# Mutating a minibinder against a NarL/FixJ response regulator

The target is a DNA-binding response regulator of the NarL/FixJ family from Propionibacteriaceae, with a receiver domain and a helix-turn-helix domain. The site spans helical residues Q106, H109 and V110, the stretch from D116 to P123 with its short strand, and a surface running from A157 and G158 to R191, V195 and R202.

Target sequence: MIRVGICDDDPLVRELLSETLAGEDLDVVARCGSGEEAVAADAEVDVWLVDLRMPGLDGRETARALRERRPEAKVILLTAFGDDRLSESLDSGASAYLNKDATPEQLRHVIRSVMDGFTVVAPGILQRSARPVIDPSDFHGMAMDDVDERIVDLLCAGRSYEEIAADVEMSVSGTKKRAARIMTALGVASRAQLVAKLYGLRA

Starting binder: MSLKEVVKKILDVLKAFTPYDEEVTYSEGDDADVWESDNFKIIAVDDKEYGEYIFIVNFKDGSIFFFQYDYSSDEQ

The predicted pose of the binder on its target:
């Protein structure tokens, strides 16, 4: 049984979420109208559903405060619209970002994922692009050419160096060396770090 | 959990967001792994420095789902 807390300044939303989530393996044990109330709550909560935009303590501030006071509790941030500041992104301490228009089934699956140890950014939160455009300031003021951009695209798409080399019409050895220079210029040491940097998953 | 076990859980979540063909193909790359179905592509990378898996899930409609799993601090 997963103990759920709801934090939303709209009492109709709190009631709707409570009724929607009640049953199966979920139990709604706290209903708070403000971030301050959620942080002060005595209930034993496994996961908080927190509205991103609230007066006073907003959802991100609430998530940080909950993590400080209750580090074992997970936080899911709910938003009505995509957050255009997601490049500053996941440092709130929240375990998930999810649109309020998610179906009850989608929300329950995200809750279970968070309880399994995942951090989750659901569709509609980030931009549609496969990757963001590289900021020239991140590339040490050097411009990337079309080949560099293509290599980055294919790295983020999970392609092998053999596949990348064929696409950009270079040797495998030359492709690896060029990828290494790109990663060095971006301050990353691996494809994993490249992906994390470009999608805003870490600074 | 292992990468394969983590991906299995991700696939369960994806059922709530998009239907997909149960024929999910796997491709092992140099430093990324790929699972692909008719409606999505999962790109998985292992960040050993931070002890975590990062997943980019590209849906056919262009939307993106991210998963991150920290295996360095897993205490279950």
């Amino acid at each position: 049984m997963i103990r759920v807390g709801i934090c939303d300044d709209d009492p109709l939303v709190r009631e709707l979420l409570s009724e929607t989530l009640a049953g199966e393996d979920l139990d709604v044990v706290a209903r708070c109208g403000s971030g301050e109330e959620a942080v002060a709550a005595d209930a034993e909560v496994d996961v908080w559903l927190v509205d991103l935009r609230m007066p006073g303590l907003d959802g991100r501030e609430t998530a940080r405060a909950l993590r400080e006071r209750r580090p074992e509790a997970k936080v899911i941030l709910l938003t009505a619209f995509g957050d255009d500041r997601l490049s500053e992104s996941l440092d709130s301490g929240a375990s998930a970002y999810l649109n309020k228009d998610a179906t009850p089934e989608q929300l329950r699956h995200v809750i279970r994922s968070v309880m399994d140890g995942f951090t989750v950014v659901a569709p509609g939160i980030l931009q549609r692009s496969a990757r963001p455009v590289i900021d020239p300031s991140d590339f040490h003021g050097m411009a990337m050419d079309d080949v560099d951009e293509r290599i980055v695209d294919l790295l983020c798409a999970g392609r092998s160096y053999e596949e990348i080399a064929a696409d950009v019409e270079m040797s495998v050895s030359g492709t690896k060396k060029r990828a290494a220079r790109i990663m060095t210029a971006l301050g990353v040491a691996s494809r994993a770090q490249l992906v994390a940097k470009l999608y805003g998953l870490r600074a | 959990m292992s990468l394969k076990e983590v991906v299995k859980k991700i696939l369960d979540v994806l059922k709530a967001f998009t239907p997909y063909d149960e024929e999910v193909t796997y491709s092992e790359g140099d430093d990324a792994d790929v699972w692909e179905s008719d409606n999505f592509k999962i790109i998985a990378v292992d960040d050993k420095e931070y002890g975590e898996y990062i997943f980019i899930v590209n849906f056919k409609d262009g939307s993106i789902f991210f998963f991150q799993y920290d295996y360095s601090s897993d205490e279950q």

The binder has 76 residues, so all higher residue numbers belong to the target. The structures are computed models, and every effect on binding is a prediction, not a measurement. Each step mutates the template, the best design so far.

## K41->R, F66->R, Q68->K

In the starting binder, K41 lies near the like-charged R159. On the fifth strand, F66 and Q68 make backbone hydrogen bonds to V121 and T119, and F66 also contacts L126, Y199 and L201. Carrying these mutations, the binder is predicted to bind much like the template, which stays. R41 forms a salt bridge with E163, while R66 and K68 keep the strand pairing and bond to the C156 and L201 backbones. These gains may offset lost nonpolar contact.

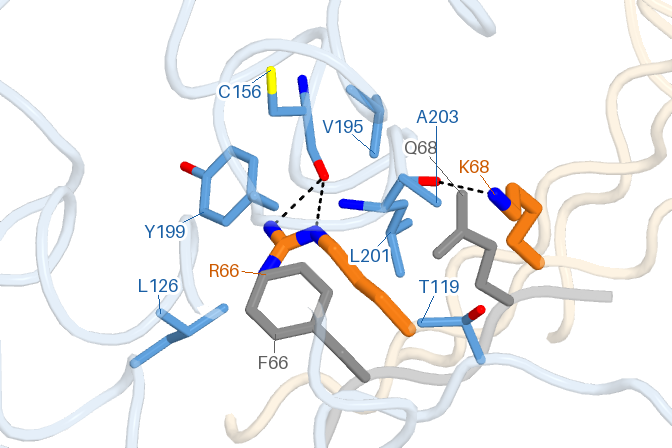
F66->R and Q68->K near T119, C156, Y199 and L201, with old side chains gray, new ones orange and target residues blue. Only one of the repeated predictions is pictured each time, with dashes for its possible hydrogen bonds; the text goes by what most predictions agree on, which may be fewer bonds.

## D31->Q, I43->V, S63->Y

Loop residue D31 forms a salt bridge with R191, I43 on the third strand rests on A157 and G158, and S63 grazes P123. The modelled hold becomes far looser. Y63 reaches G124, but Q31 loses the bridge and V43 has no stable contact, both plausible costs.

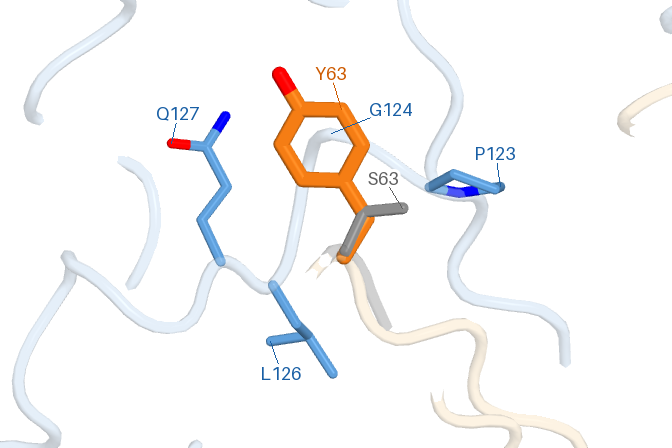
S63->Y near P123 and G124, with the old binder laid onto the new pose.

## K9->E, D61->E, F65->L

Helical K9 pairs with D116, D61 skims R128, and F65 lies along V120 to P123. Against the template, the variant is expected to bind far more weakly. No reliable pose emerges, so repulsion between E9 and D116 is only a conjecture.

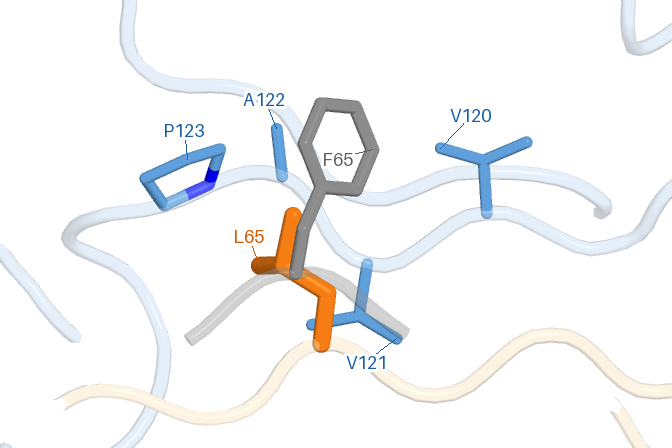
F65->L beside V120 to P123, with the variant laid onto the earlier pose.

## K9->R, A16->Q, F67->G

Besides D116, K9 touches F118. A16 sits against E105, Q106 and H109, and F67 covers F118 and V120. The model gives severely impaired binding and no trustworthy pose. Glycine removes an aromatic ring and tends to destabilize strands, which may contribute.

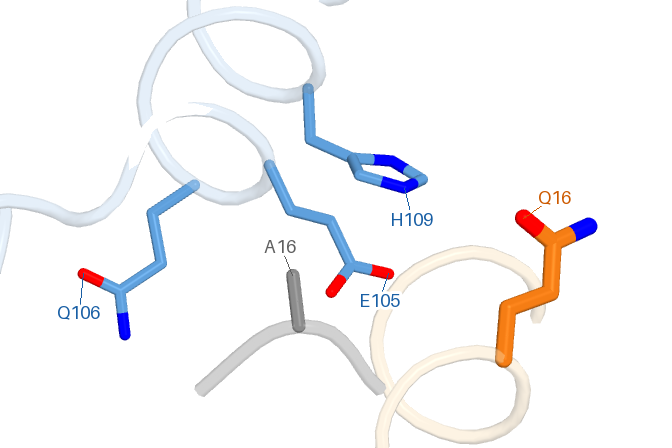
A16->Q beside E105, Q106 and H109, with the variant laid onto the earlier pose.

## V6->I, V45->F, E49->D

V6 touches F118, V45 on the third strand meets R191 and A192, and loop residue E49 hydrogen-bonds to Q193. With these mutations the binder is predicted to bind better, and it becomes the template. I6 and D49 keep their partners, while F45 extends to C156 and V195. Fuller coverage of this patch is a likely, though not isolated, cause. Nearby, K41 now bonds to the A157 backbone.

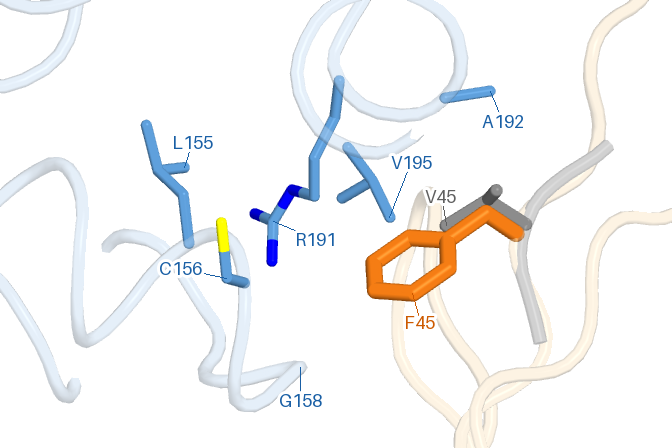
V45->F among C156, R191, A192 and V195.

## F17->T, I64->M, F66->Y

Helical F17 nestles among Q106, V110 and P123, I64 contacts L126 and Y199, and F66 meets V121 and L201. The computed effect is a looser hold. M64 and Y66 retain those contacts, but T17 only brushes Q106, suggesting that it is too small for its niche.

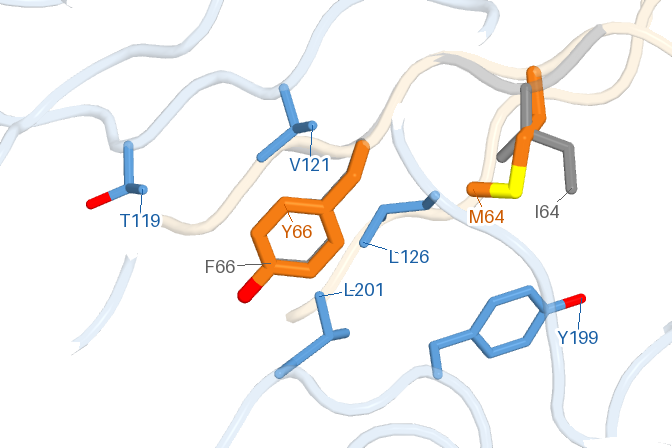
I64->M and F66->Y near V121, L126, Y199 and L201.

## A16->T, Q68->N, Y69->S

A16 lies against the Q106 helix, Q68 pairs with T119, and Y69 covers G117 and F118. Relative to the template, predicted binding is much weaker. The backbone bonds survive, but T16 loses E105 and S69 loses G117. Removing the tyrosine ring may matter, although these modest contact changes hardly explain so large a drop.

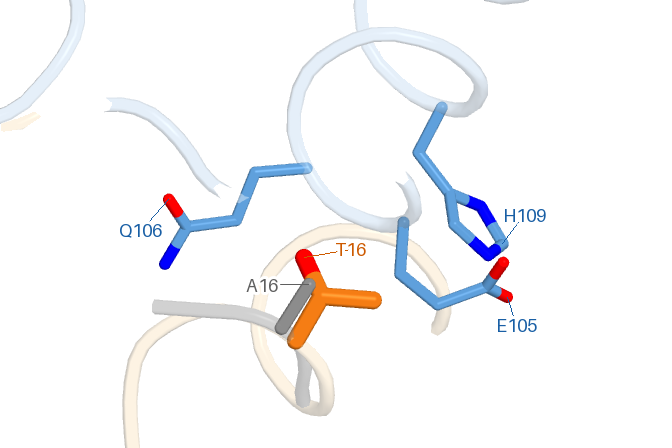
A16->T beside E105, Q106 and H109.

## F17->V, I64->L, Y69->N

F17 reaches V110 and P123, I64 meets L126 and Y199, and Y69 lies over F118. Modelling indicates greatly impaired binding. V17 contacts only Q106, L64 drifts from its partners, and N69 makes no lasting contact. The loss of both aromatic rings is a reasonable explanation.

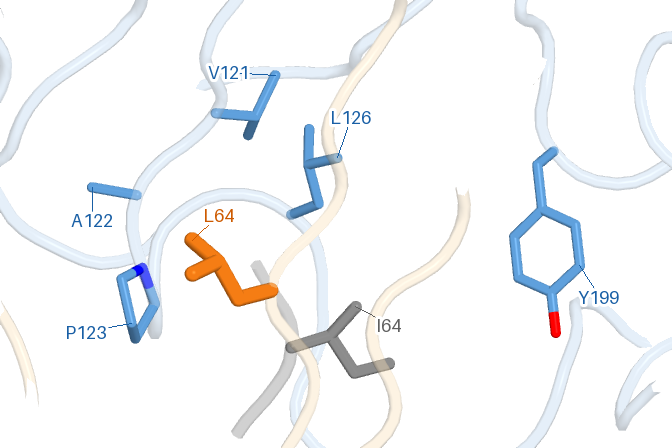
I64->L near V121 to P123, L126 and Y199.

## F17->W, D46->F, Y50->H

F17 occupies its niche by V110, D46 grazes A192, and Y50 leans on R202. Carrying these mutations, the binder is expected to match the template, which is retained. W17 keeps the phenylalanine's contacts and adds L98, consistent with a preference for a large ring. F46 remains marginal, and H50 leaves R202.

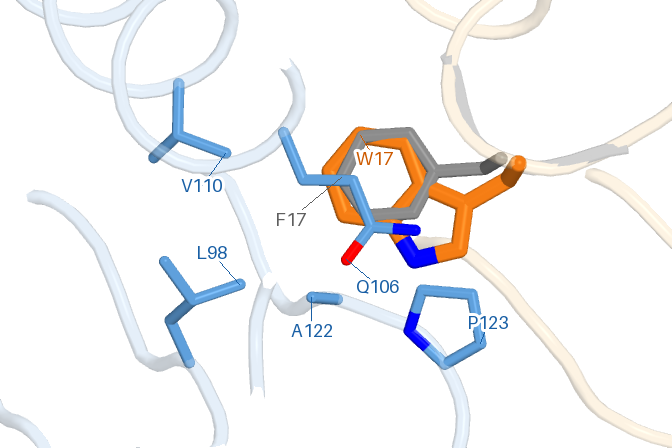
F17->W among L98, Q106, V110 and P123.

## I10->W, K41->L, F59->I

Helical I10 touches F118, K41 bonds to the A157 backbone, and F59 on the fourth strand meets P123. The predicted grip is far looser. All these contacts fade, as do those of D47 and Y50 with R202. Tryptophan may be too bulky beside F118, and leucine has no side-chain hydrogen-bond donor.

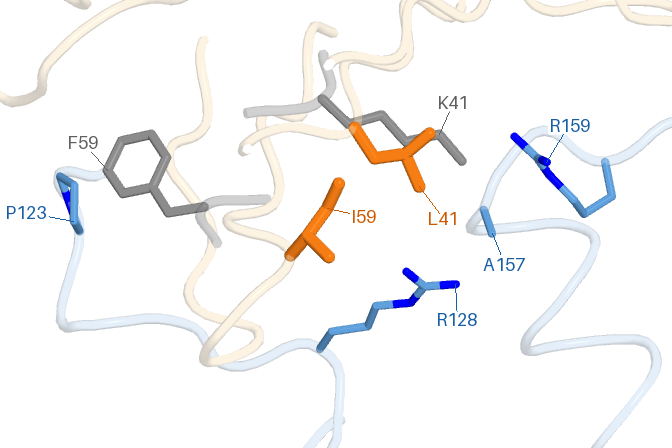
K41->L and F59->I near P123, R128, A157 and R159.

## M1->H, D49->L, F66->V

M1 skims D116, D49 bonds to Q193, and F66 contacts V121 and L201. Variant and template are predicted to bind about equally, so the template stands. H1 makes no steady contact and L49 loses the hydrogen bond, which appears dispensable. V66 keeps the strand pairing and the same partners.

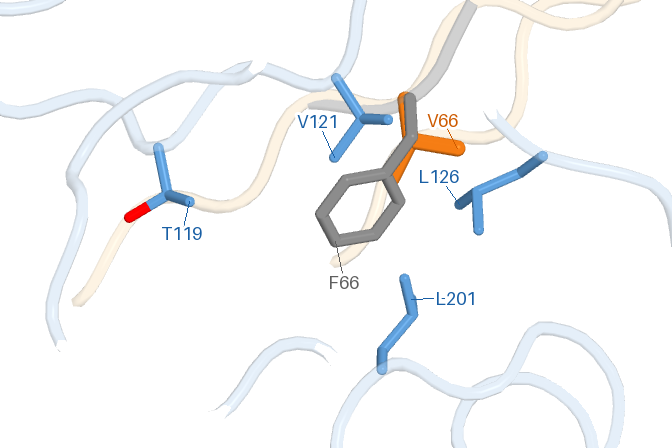
F66->V near V121, L126 and L201.

## V13->Q, I56->L, Y69->W

Helical V13 touches H109, I56 on the fourth strand meets V195 and Y199, and Y69 covers G117 and F118. The model reports impaired binding. Q13 trades H109 for a hydrogen bond to S113, L56 keeps its partners, and W69 adds D116, against which K9 no longer rests. These contacts offer no clear explanation.

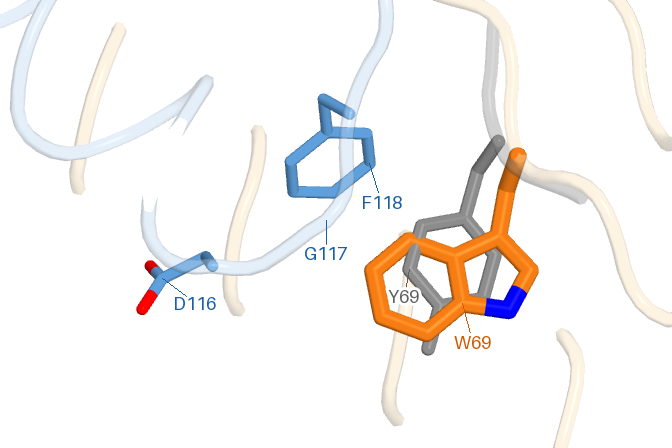
Y69->W beside D116, G117 and F118.

## V13->A, D49->P, F66->A

Here the original residues contact H109 (V13), Q193 (D49), and V121 and L201 (F66). So mutated, the binder is predicted to bind far worse. A13 and P49 largely disengage, and A66 keeps its backbone bond but no longer packs against V121. Since leucine at 49 and valine at 66 are tolerated, proline's rigidity or the alanines' small size may be responsible.

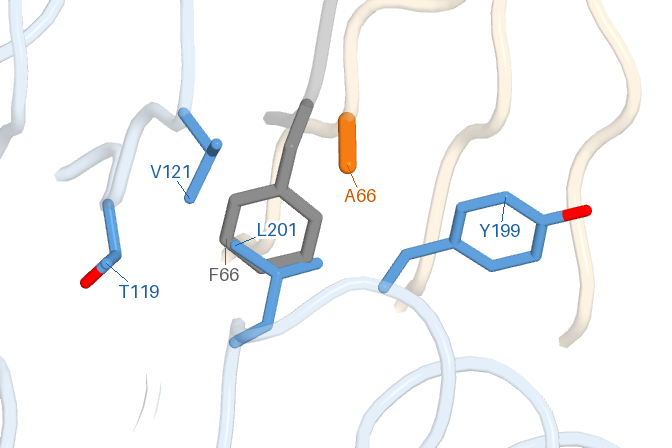
F66->A near V121, Y199 and L201.

## D12->E, F17->M, F67->R

D12 grazes H109, F17 sits by V110 and P123, and F67 covers F118 and V120. The computed hold is much looser, with no dependable pose. As with glycine at 67, loss of aromatic packing is a possible cause.

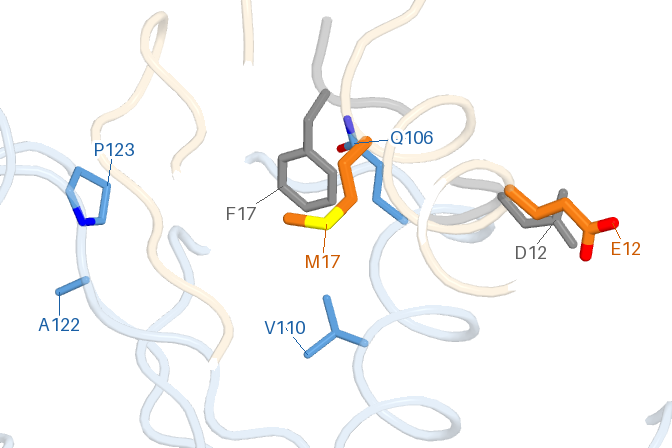
F17->M and D12->E, shown with Q106, V110, A122 and P123.

## G29->N, I43->L, F65->M

G29 on the first strand has no steady partner, I43 touches A157, and F65 spans V120 to P123. Compared with the template, the variant is predicted to bind more tightly, and it takes over that role. N29 bonds to the G158 backbone and touches S160, L43 keeps A157, and M65 contacts only A122 and P123. The new polar contact may supply the gain, but no variant tests it alone.

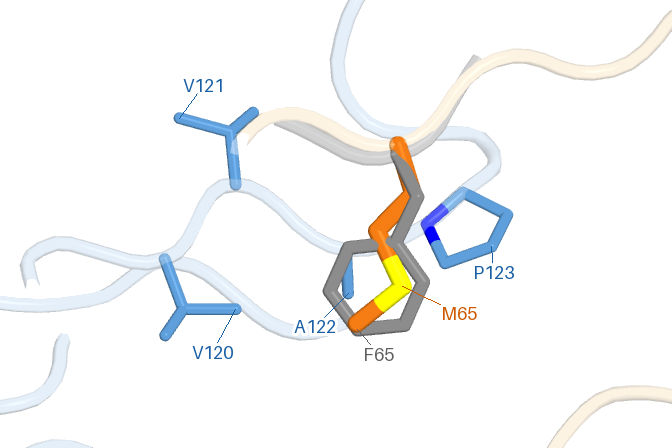
F65->M beside V120 to P123.

## D31->Y, F45->V, F66->L

D31 pairs with R191, F45 covers G158, R191, A192 and V195, and F66 reaches V121, L126, Y199 and L201. Modelled binding is impaired. Y31 replaces the salt bridge with hydrogen bonds to R191 and the backbone from G158 to S160, while N29 loses its bond. V45 retains only A192, and L66 loses L201. This fits a benefit from the ring at 45 or the charge at 31.

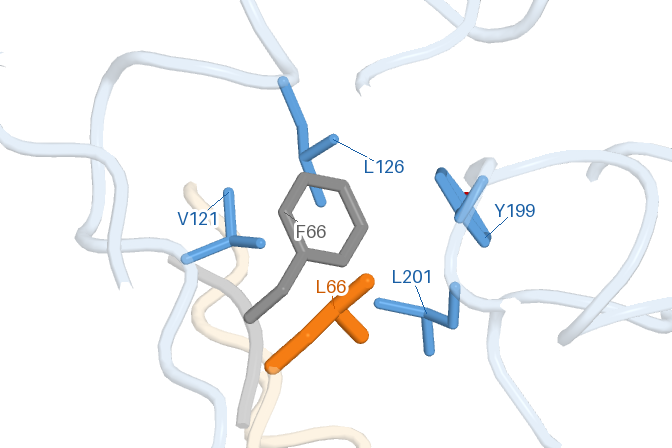
F66->L among V121, L126, Y199 and L201.

## The resulting design

The best design carries V6->I, G29->N, I43->L, V45->F, E49->D and F65->M. It is predicted to bind better than the starting binder, with a confidently modelled interface.

Final sequence: MSLKEIVKKILDVLKAFTPYDEEVTYSENDDADVWESDNFKILAFDDKDYGEYIFIVNFKDGSIMFFQYDYSSDEQ

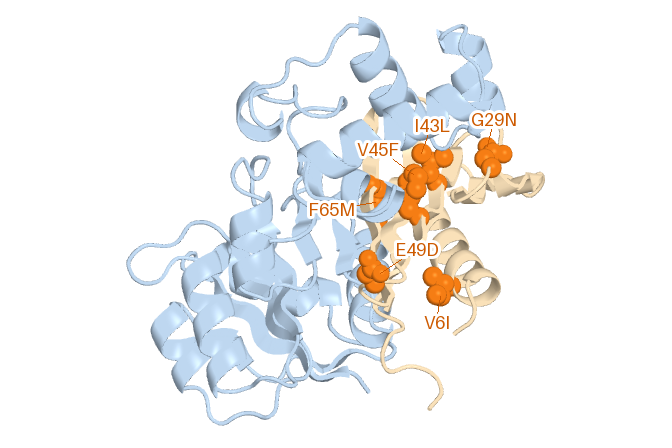
The final complex, with the target pale blue, the binder pale orange and side chains that differ from the start as orange spheres.

## What the target wants

Because mutations come in groups, these preferences are inferences. The predictions favor a binder strand that pairs with T119 and V121 through the backbones of residues 68 and 66. The side chain at 66 has some latitude, as arginine and valine appear in neutral variants. Around target F118 they favor aliphatic residues at 6 and 10, F67 and Y69, with K9 facing D116. Position 17 suits a large aromatic against V110 and P123.

Across the rest of the site, the models favor phenylalanine at 45 over A192 and V195, leucine or isoleucine at 43, and asparagine at 29 near the G158 backbone. Acidic D31 complements R191, as D47 and E52 do R202. They disfavor variants that remove the rings at 17, 45, 67 or 69, drop the charge at 31, reverse it at 9, or combine alanines at 13 and 66 with proline at 49.